# Designing a minibinder for a Bacilli pathogenicity island protein

How does a small protein hold a surface that offers mostly nonpolar side chains? This site on a pathogenicity island protein from Bacilli is largely a helix and a loop rich in leucine and valine. Such side chains cannot form hydrogen bonds, so a binder must match their shape and find polar partners elsewhere.

Target sequence: MDKEQLKQYMYDYVKEHKEIPIYQLEDLFKELDHDYKGKTSVTHDQDKNIVFWSGWNKLTMYALIELVKEEHLDLVYRSSYVMRYLLDGRVPNLPLAISYPEYEQQTEVPSWLPMLLRVTNKGVE

Starting binder: MKTVEEVAEELVELFEERGFKNSVEEDKDSKIYSLRDEDLVIYIRIDKKNNRLTFKIYPFPKQ

Computed backbone of the complex, before any changes:
């Protein structure tokens, strides 16, 4: 599956399910019989030690990154989101990032910040 | 700003509200909350030396 086809499936899935944790896209990938596993991480643009998710291959993770950078999907943080990841047993082997990073902060060790995905509310007339 | 212990205790309260049973073990280096229901064991560990909060989750196999 090429990246543009994958991005369309991912966008439509998030649109249908409204607001989902990143790992929930793995259910879509399994349904599509898409090989997504790998070692690529998505991190905060300004702090590479803030890890949102990991364990996908480059094609799959860059599809997500492009959807966010092209403003089709948003990553949203709330402190309660960690519960959703824990209940599903889908957490990275990293310390929890306690707060969203500010400018000029550098996190000292790789740390996981639990995010949800949703469709960006742009282009609606 | 919340401490790692405050974050851990807030999580424990939320899990207890969902019916998880909590037990706590503590020594000089760490404090570990064990949260158990019928399907999951969730360990919340505070590393006191490094001021870090980590998780381990053990789902019960259903095979």
């Amino acid at each position: 599956m090429d990246k543009e086809q994958l991005k369309q499936y991912m966008y439509d899935y998030v649109k249908e399910h409204k607001e989902i944790p990143i790992y929930q896209l793995e259910d879509l990938f399994k349904e599509l019989d898409h090989d997504y596993k790998g070692k690529t991480s998505v991190t905060h643009d300004q702090d590479k030690n803030i890890v949102f998710w990991s364990g996908w291959n480059k094609l799959t993770m860059y599809a997500l990154i492009e959807l966010v950078k092209e403003e089709h999907l948003d990553l949203v943080y709330r402190s309660s989101y960690v519960m959703r990841y824990l209940l599903d047993g889908r957490v990275p082997n990293l310390p929890l990032a306690i707060s969203y990073p500010e400018y000029e902060q550098q996190t000292e060790v790789p740390s996981w910040l639990p995010m949800l995905l949703r469709v960006t509310n742009k282009g609606v007339e | 700003m919340k401490t790692v212990e405050e974050v851990a205790e807030e999580l424990v309260e939320l899990f207890e509200e969902r019916g998880f049973k909590n037990s706590v073990e503590e020594d000089k280096d760490s404090k570990i909350y064990s949260l158990r229901d019928e399907d999951l064991v969730i360990y919340i560990r505070i590393d006191k030396k490094n001021n870090r909060l980590t998780f381990k989750i053990y789902p019960f196999p259903k095979q």

All structures and binding outcomes here are computed, and none has been tested by experiment.

Residues numbered up to 63 below are the binder's, and those from 80 upward are the target's. The binder's first helix lies against target V82, M83, L86, L87 and I98. Its fourth strand forms a backbone hydrogen bond from L53 to target L96 and sets F55 among target V82, L86, L96 and W112. Each step mutates the best design so far, initially the starting binder.

## Step 1: L14W, L40W, L53V, I57S

Q: Would these mutations hurt the binder's grip?

A: Yes, predicted binding weakens greatly, and no reliable pose emerges. Tryptophans may crowd target M83 and L87, where the leucines rested, while serine removes I57's nonpolar surface from target L86, G89 and V91. No single mutation can be blamed.

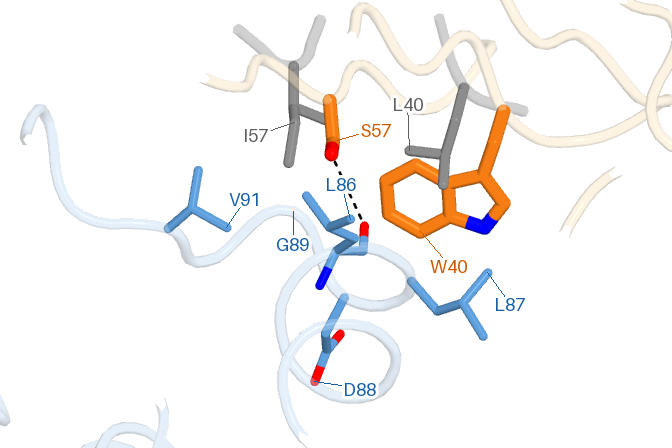
I57S and L40W near target L86, L87 and V91, with old side chains gray, new ones orange and target residues blue. Only one of the repeated predictions is pictured each time, with dashes for its possible hydrogen bonds; some don't hold up in repeat predictions, and the text doesn't count them.

## Step 2: M1Q, L14M, F55L, I57A

Q: In which direction, if any, does binding move?

A: Predicted binding stays about level. The smaller L55 keeps target L86 and L96 but loses V82 and W112, and A57 keeps only L86. M14 adds target S80 to M83, perhaps compensating, while Q1 makes no lasting contact. The mutations are not kept.

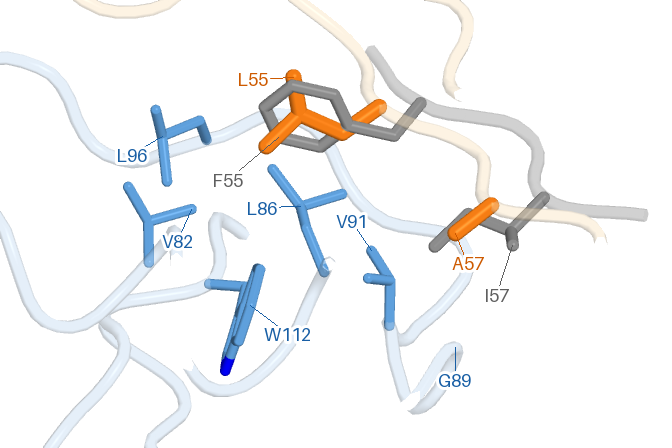
F55L and I57A near target V82, L86, L96 and W112.

## Step 3: R18N, V24P, L40G, I57R

Q: Is this a stronger or weaker binder?

A: Weaker, by prediction. N18 and G40 both lose target L87, and R57 only grazes the patch that isoleucine covered. L14 shifts from target M83 to S80, and position 24 stays out of contact. Lost nonpolar packing is a plausible cause.

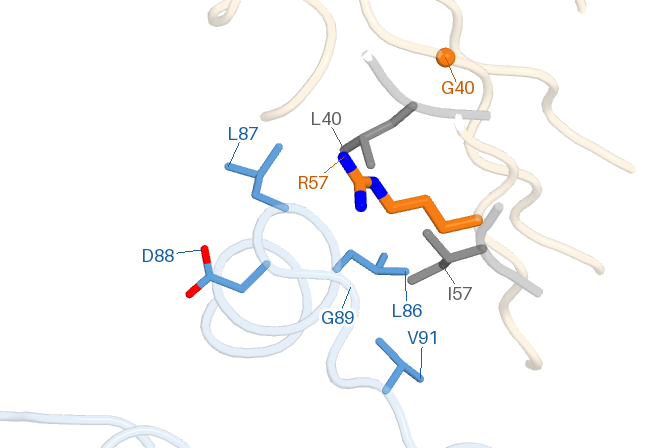
I57R and L40G near target L86, L87 and G89.

## Step 4: M1R, V4M, V7S, R52M

Q: Are these mutations likely to reinforce the interaction?

A: No, they are predicted to undermine it. M4 still meets target I98, but the small, polar S7 does not. M52 keeps target P95 and loses V109, and R1 finds no partner. Thinner coverage of the target's loops may explain the decline.

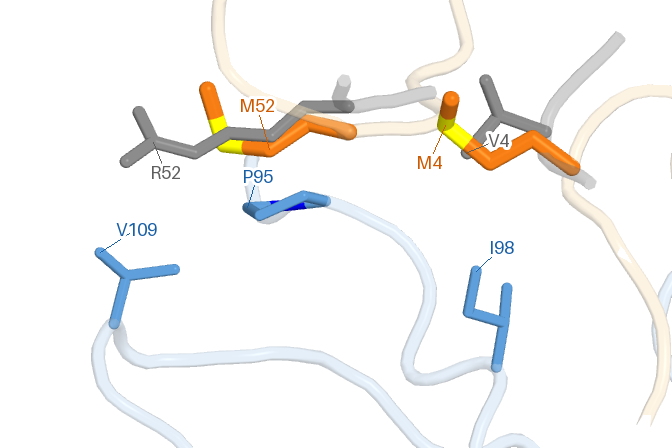
R52M and V4M near target P95, I98 and V109.

## Step 5: V4K, L14I, R52Y, F55I

Q: Would skipping this variant mean missing a better binder?

A: No, predicted binding falls sharply, with no dependable pose. Lysine brings charge to a position facing target I98, and branched isoleucine may fit poorly where F55's flat ring lay. Changes beside target M83 and P95 could also contribute.

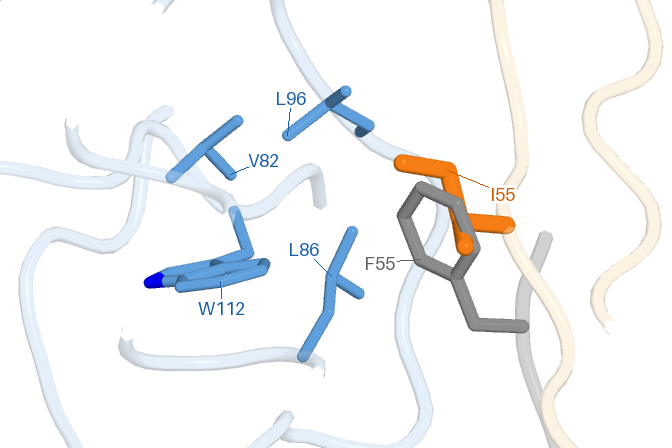
F55I near target V82, L86, L96 and W112.

## Step 6: L14A, L40F, R52D, L53D

Q: Would this set loosen the binder's hold?

A: Yes, severely in the prediction, which cannot place the binder reliably. Alanine offers target M83 less surface. Aspartate generally favors strands poorly, so two in a row may unsettle the segment that hydrogen-bonds to target L96.

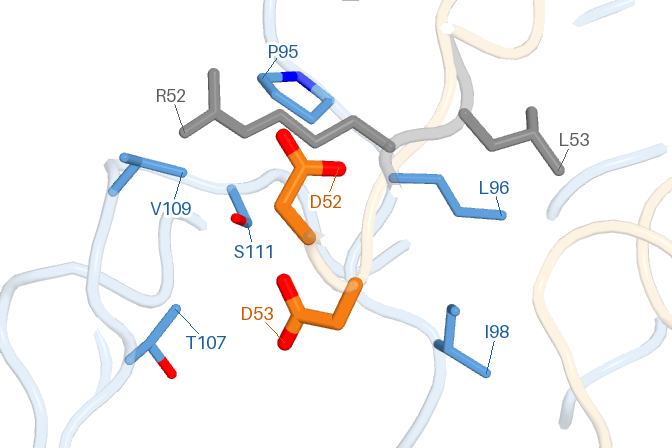
L53D and R52D, overlaid on the earlier pose, near target P95, L96 and V109.

## Step 7: L14W, F55Y

Q: Which way, if at all, does binding shift?

A: Steeply downward in the model, leaving the pose uncertain. Tyrosine adds a hydroxyl to a ring held in a largely nonpolar pocket, where it may lack a hydrogen-bond partner. Tryptophan's bulk beside target M83 is another candidate.

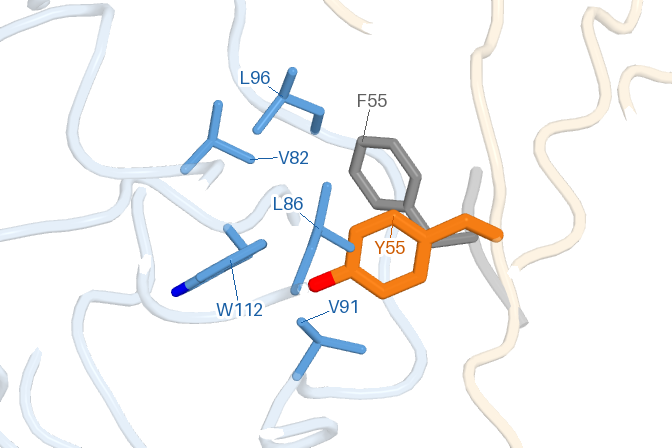
F55Y, overlaid on the earlier pose, near target V82, L86, L96 and W112.

## Step 8: L14R, L53P

Q: Would you call the result stronger or weaker?

A: Much weaker, as computed, with no credible pose. Proline lacks an amide hydrogen and may disrupt L53's backbone pairing with target L96. Arginine also puts a charge where leucine met target M83.

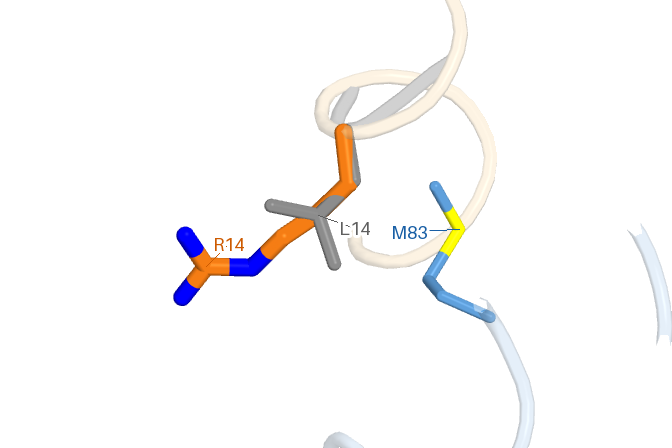
L14R, overlaid on the earlier pose, beside target M83.

## Step 9: R18W, I42P

Q: Is this pair likely to strengthen the interaction?

A: No, predicted binding suffers badly and the binder's placement is unresolved. R18 lay against target M83 and L87, where rigid tryptophan may not fit. I42 only brushed target L86, so proline might act by distorting the binder's third strand.

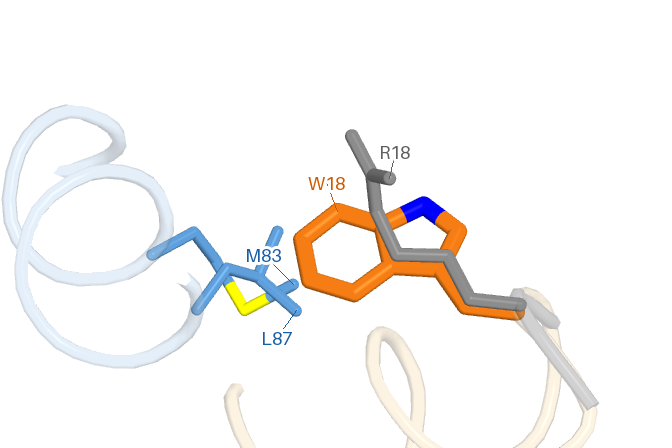
R18W, overlaid on the earlier pose, near target M83 and L87.

## Step 10: V7E, F15Y

Q: Would dropping this pair cost us a better binder?

A: No, binding is expected to decline, and the pose is unreliable. V7 touched target I98, while F15 touched M83, L86 and L87. Both mutations add polar groups that may be costly to bury against those side chains.

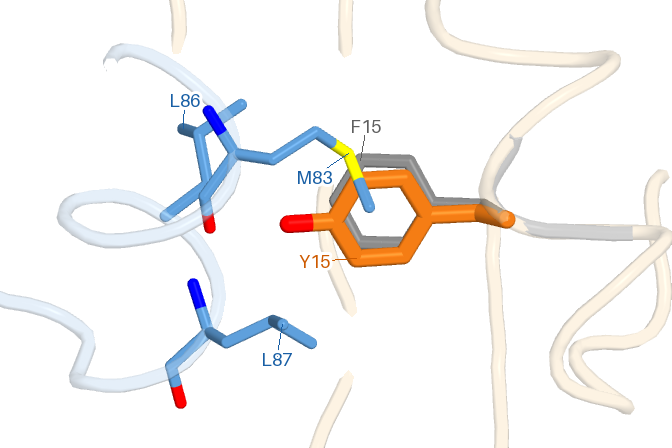
F15Y, overlaid on the earlier pose, near target M83, L86 and L87.

## Step 11: R18E, R52Y

Q: Would replacing these arginines hurt the grip?

A: No, predicted binding holds steady. E18 keeps target M83 and Y52 keeps P95, though they lose L87 and V109 respectively. L40 also leaves target L87, while L14 gains S80. Neither arginine seems essential, but the pair is not carried forward.

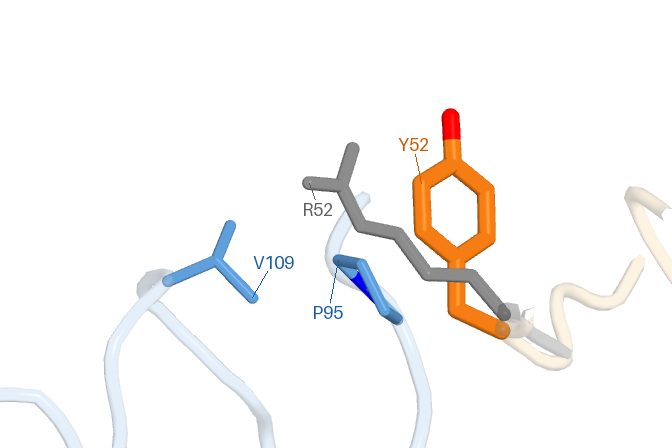
R52Y near target P95 and V109.

## Step 12: L14V, F15R

Q: What is the direction of any change in binding?

A: Sharply downward by prediction, without a trustworthy pose. Arginine replaces a ring lying against target M83, L86 and L87, probably an awkward place for charge. Valine, facing target M83, is also a poorer helix former than leucine.

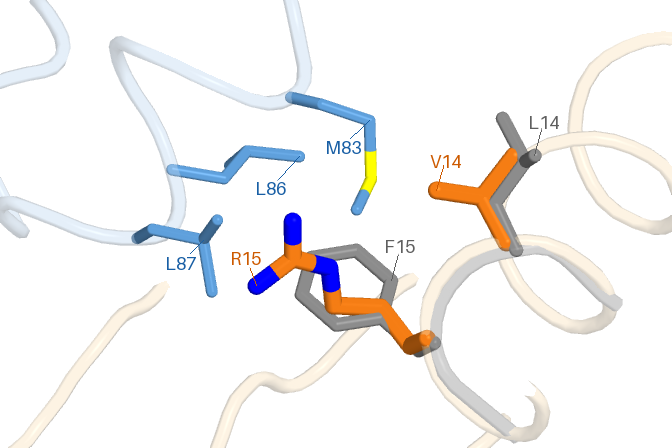
F15R and L14V, overlaid on the earlier pose, near target M83, L86 and L87.

## Step 13: L14M, L40F, R52L, L53F

Q: Do these mutations make a stronger or weaker binder?

A: Far weaker in the model, which settles on no pose. L14M was tolerated in step 2, so suspicion falls on the others, perhaps the rings crowding target L87 and L96. Added hydrophobicity alone does not appear to suffice.

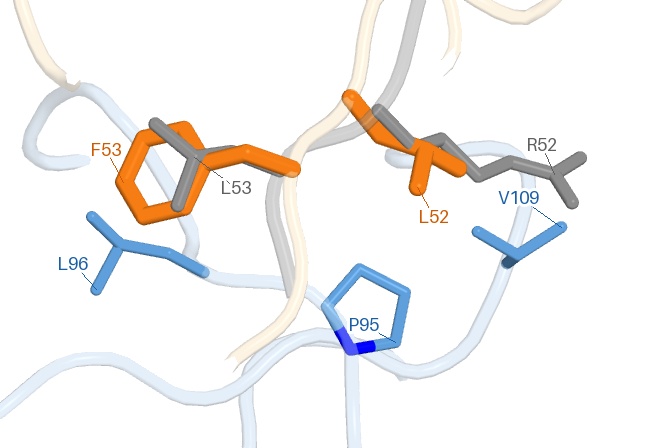
L53F and R52L, overlaid on the earlier pose, near target P95, L96 and V109.

## Step 14: L11A, F55I

Q: Should we expect a reinforced interaction?

A: No, it is predicted to be greatly undermined, with no clear pose. L11 and F55 both touched target V82, so shrinking them together may leave a cavity. The starting binder remains the best design so far.

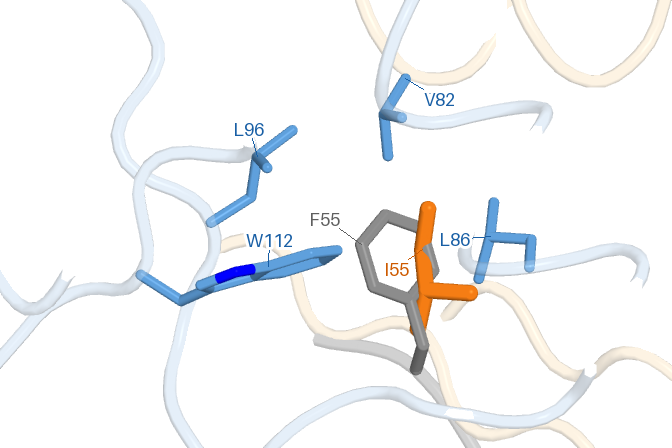
F55I, overlaid on the earlier pose, near target V82, L86, L96 and W112.

## Step 15: F15L, I57V

Q: Would leaving this pair out mean missing a better binder?

A: Yes, predicted binding improves greatly, and this becomes the best design so far. L15 keeps target M83 but gives up L86 and L87, and V57 keeps only G89. Meanwhile F55 gains target V91, which I57 used to touch. Trimming these side chains while keeping them nonpolar may let the ring seat better, although the contacts hardly explain so large a gain. Neither mutation is tested alone.

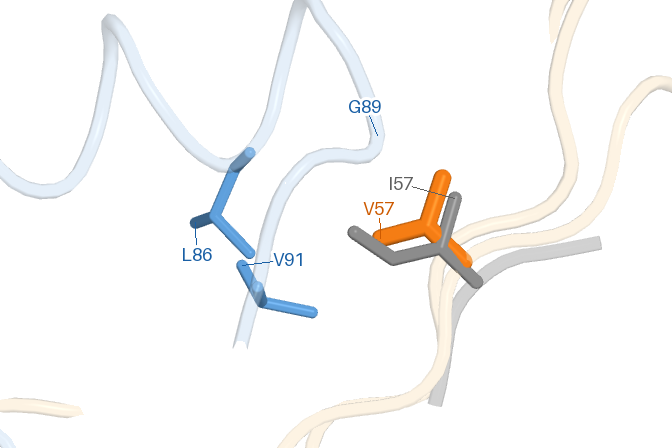
I57V near target L86, G89 and V91.

## Step 16: L40I, R52Y, F55Y, V57T

Q: Would these mutations weaken the binder's hold?

A: Yes, the modelled loss is large and the pose indeterminate. Hydroxyls arrive both in F55's pocket and at position 57, beside target G89. As in step 7, burying polar groups may be costly, though F55Y again comes with other mutations.

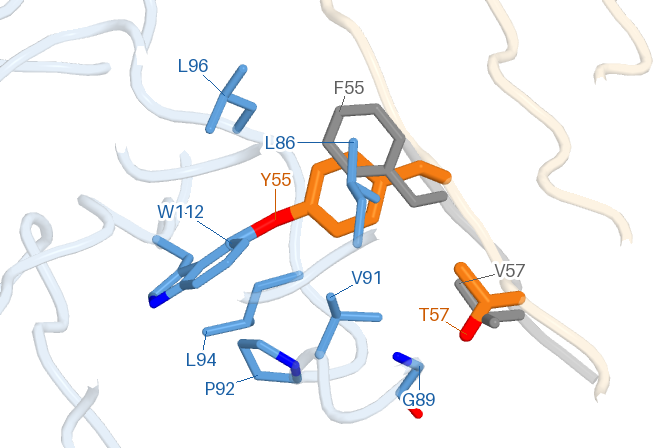
F55Y and V57T near target L86, G89, V91 and W112.

## Step 17: K2W, L11M, F55L, V57W

Q: Does binding move up, down or neither?

A: Far down, as predicted, with no convincing pose. F55L was tolerated beside a small A57 in step 2, so bulky W57 facing target G89 is a suspect. The mutations near target I98 and V82 cannot be excluded.

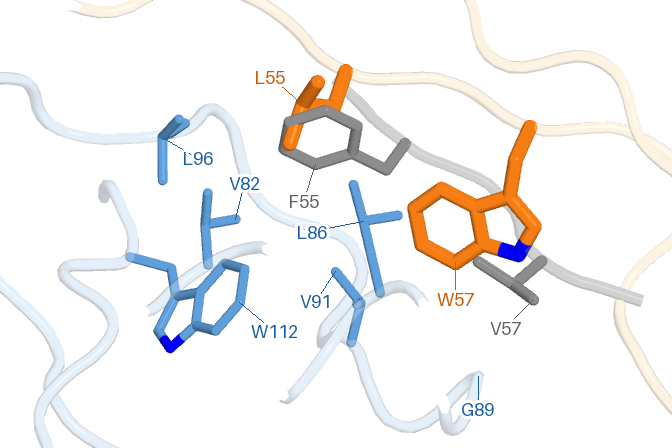
F55L and V57W near target V82, G89, V91 and W112.

## Step 18: L15F, L53E

Q: Is the resulting binder stronger or weaker?

A: Much weaker by prediction, and it cannot be placed confidently. L15F reverses part of step 15. L53 both hydrogen-bonded to target L96 and rested against it, and although glutamate keeps the backbone groups, its charge may suit that neighbor poorly.

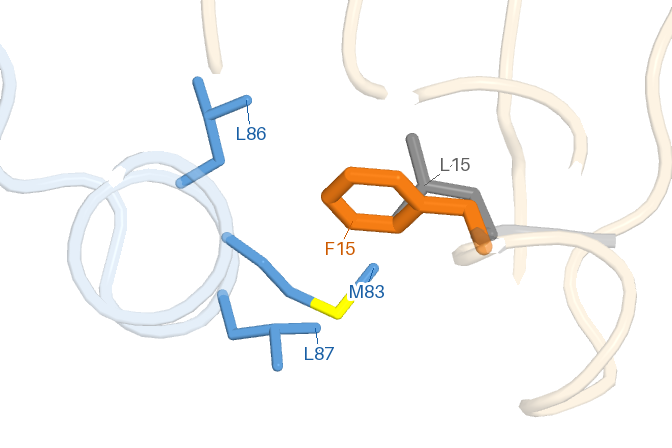
L15F near target M83, L86 and L87.

## Step 19: M1H, L14M, L40Q, F60L

Q: Is this set likely to reinforce the interaction?

A: Yes, predicted binding improves, and all four mutations are kept. H1 touches and hydrogen-bonds to target E102, whereas M1 had no stable partner. Q40 trades leucine's packing against target L87 for a hydrogen bond to that residue's backbone. M14 maintains the contact with target M83, and position 60 stays off the interface. The new hydrogen bonds plausibly explain the gain, but neither is isolated.

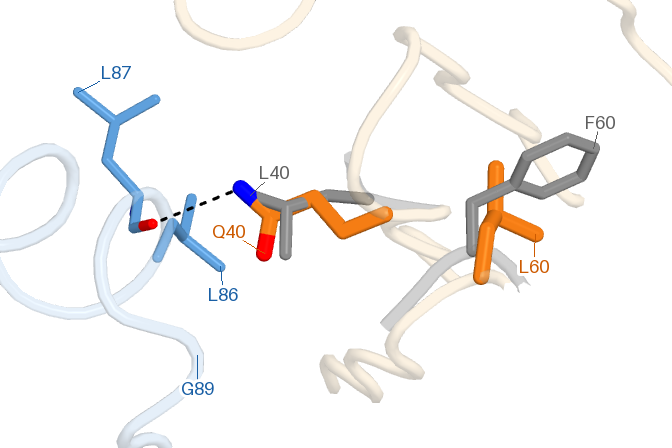
L40Q and F60L with target L86, L87 and G89.

## What this target wants from a binder

The best design overall carries M1H, L14M, F15L, L40Q, I57V and F60L. Its interface is modelled with confidence, and it is predicted to bind far better than the start.

Final sequence: HKTVEEVAEELVEMLEERGFKNSVEEDKDSKIYSLRDEDQVIYIRIDKKNNRLTFKVYPLPKQ

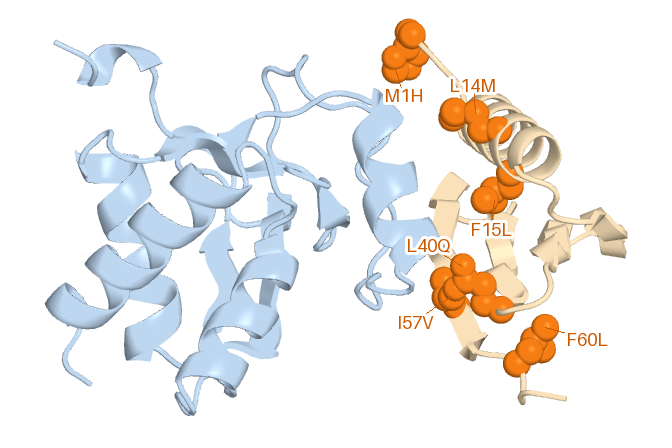
The final complex, with the target pale blue, the binder pale orange and side chains that differ from the start as orange spheres.

The predictions favor a closely fitted nonpolar center. On the binder's fourth strand, L53 pairs with the backbone of target L96, F55 sits among target V82, L86, V91, L96 and W112, and a compact V57 covers G89. R52 and T54 rest on target P95, where the arginine's charge seems dispensable.

Along the helix, they favor moderately sized nonpolar side chains: V4 and V7 against target I98, and L11, M14 and L15 around M83. Binder R18 and F20 cover target L87, and I42 meets L86. Polar side chains appear useful where they find partners, as H1 does with target E102 and Q40 with the backbone of L87.

The predictions disfavor variants with prolines in the binder's strands, polar or charged replacements at 7, 15, 53, 55 or 57, and large rings at 14, 40 or 57. Because every step combines mutations, these preferences for individual positions remain inferences.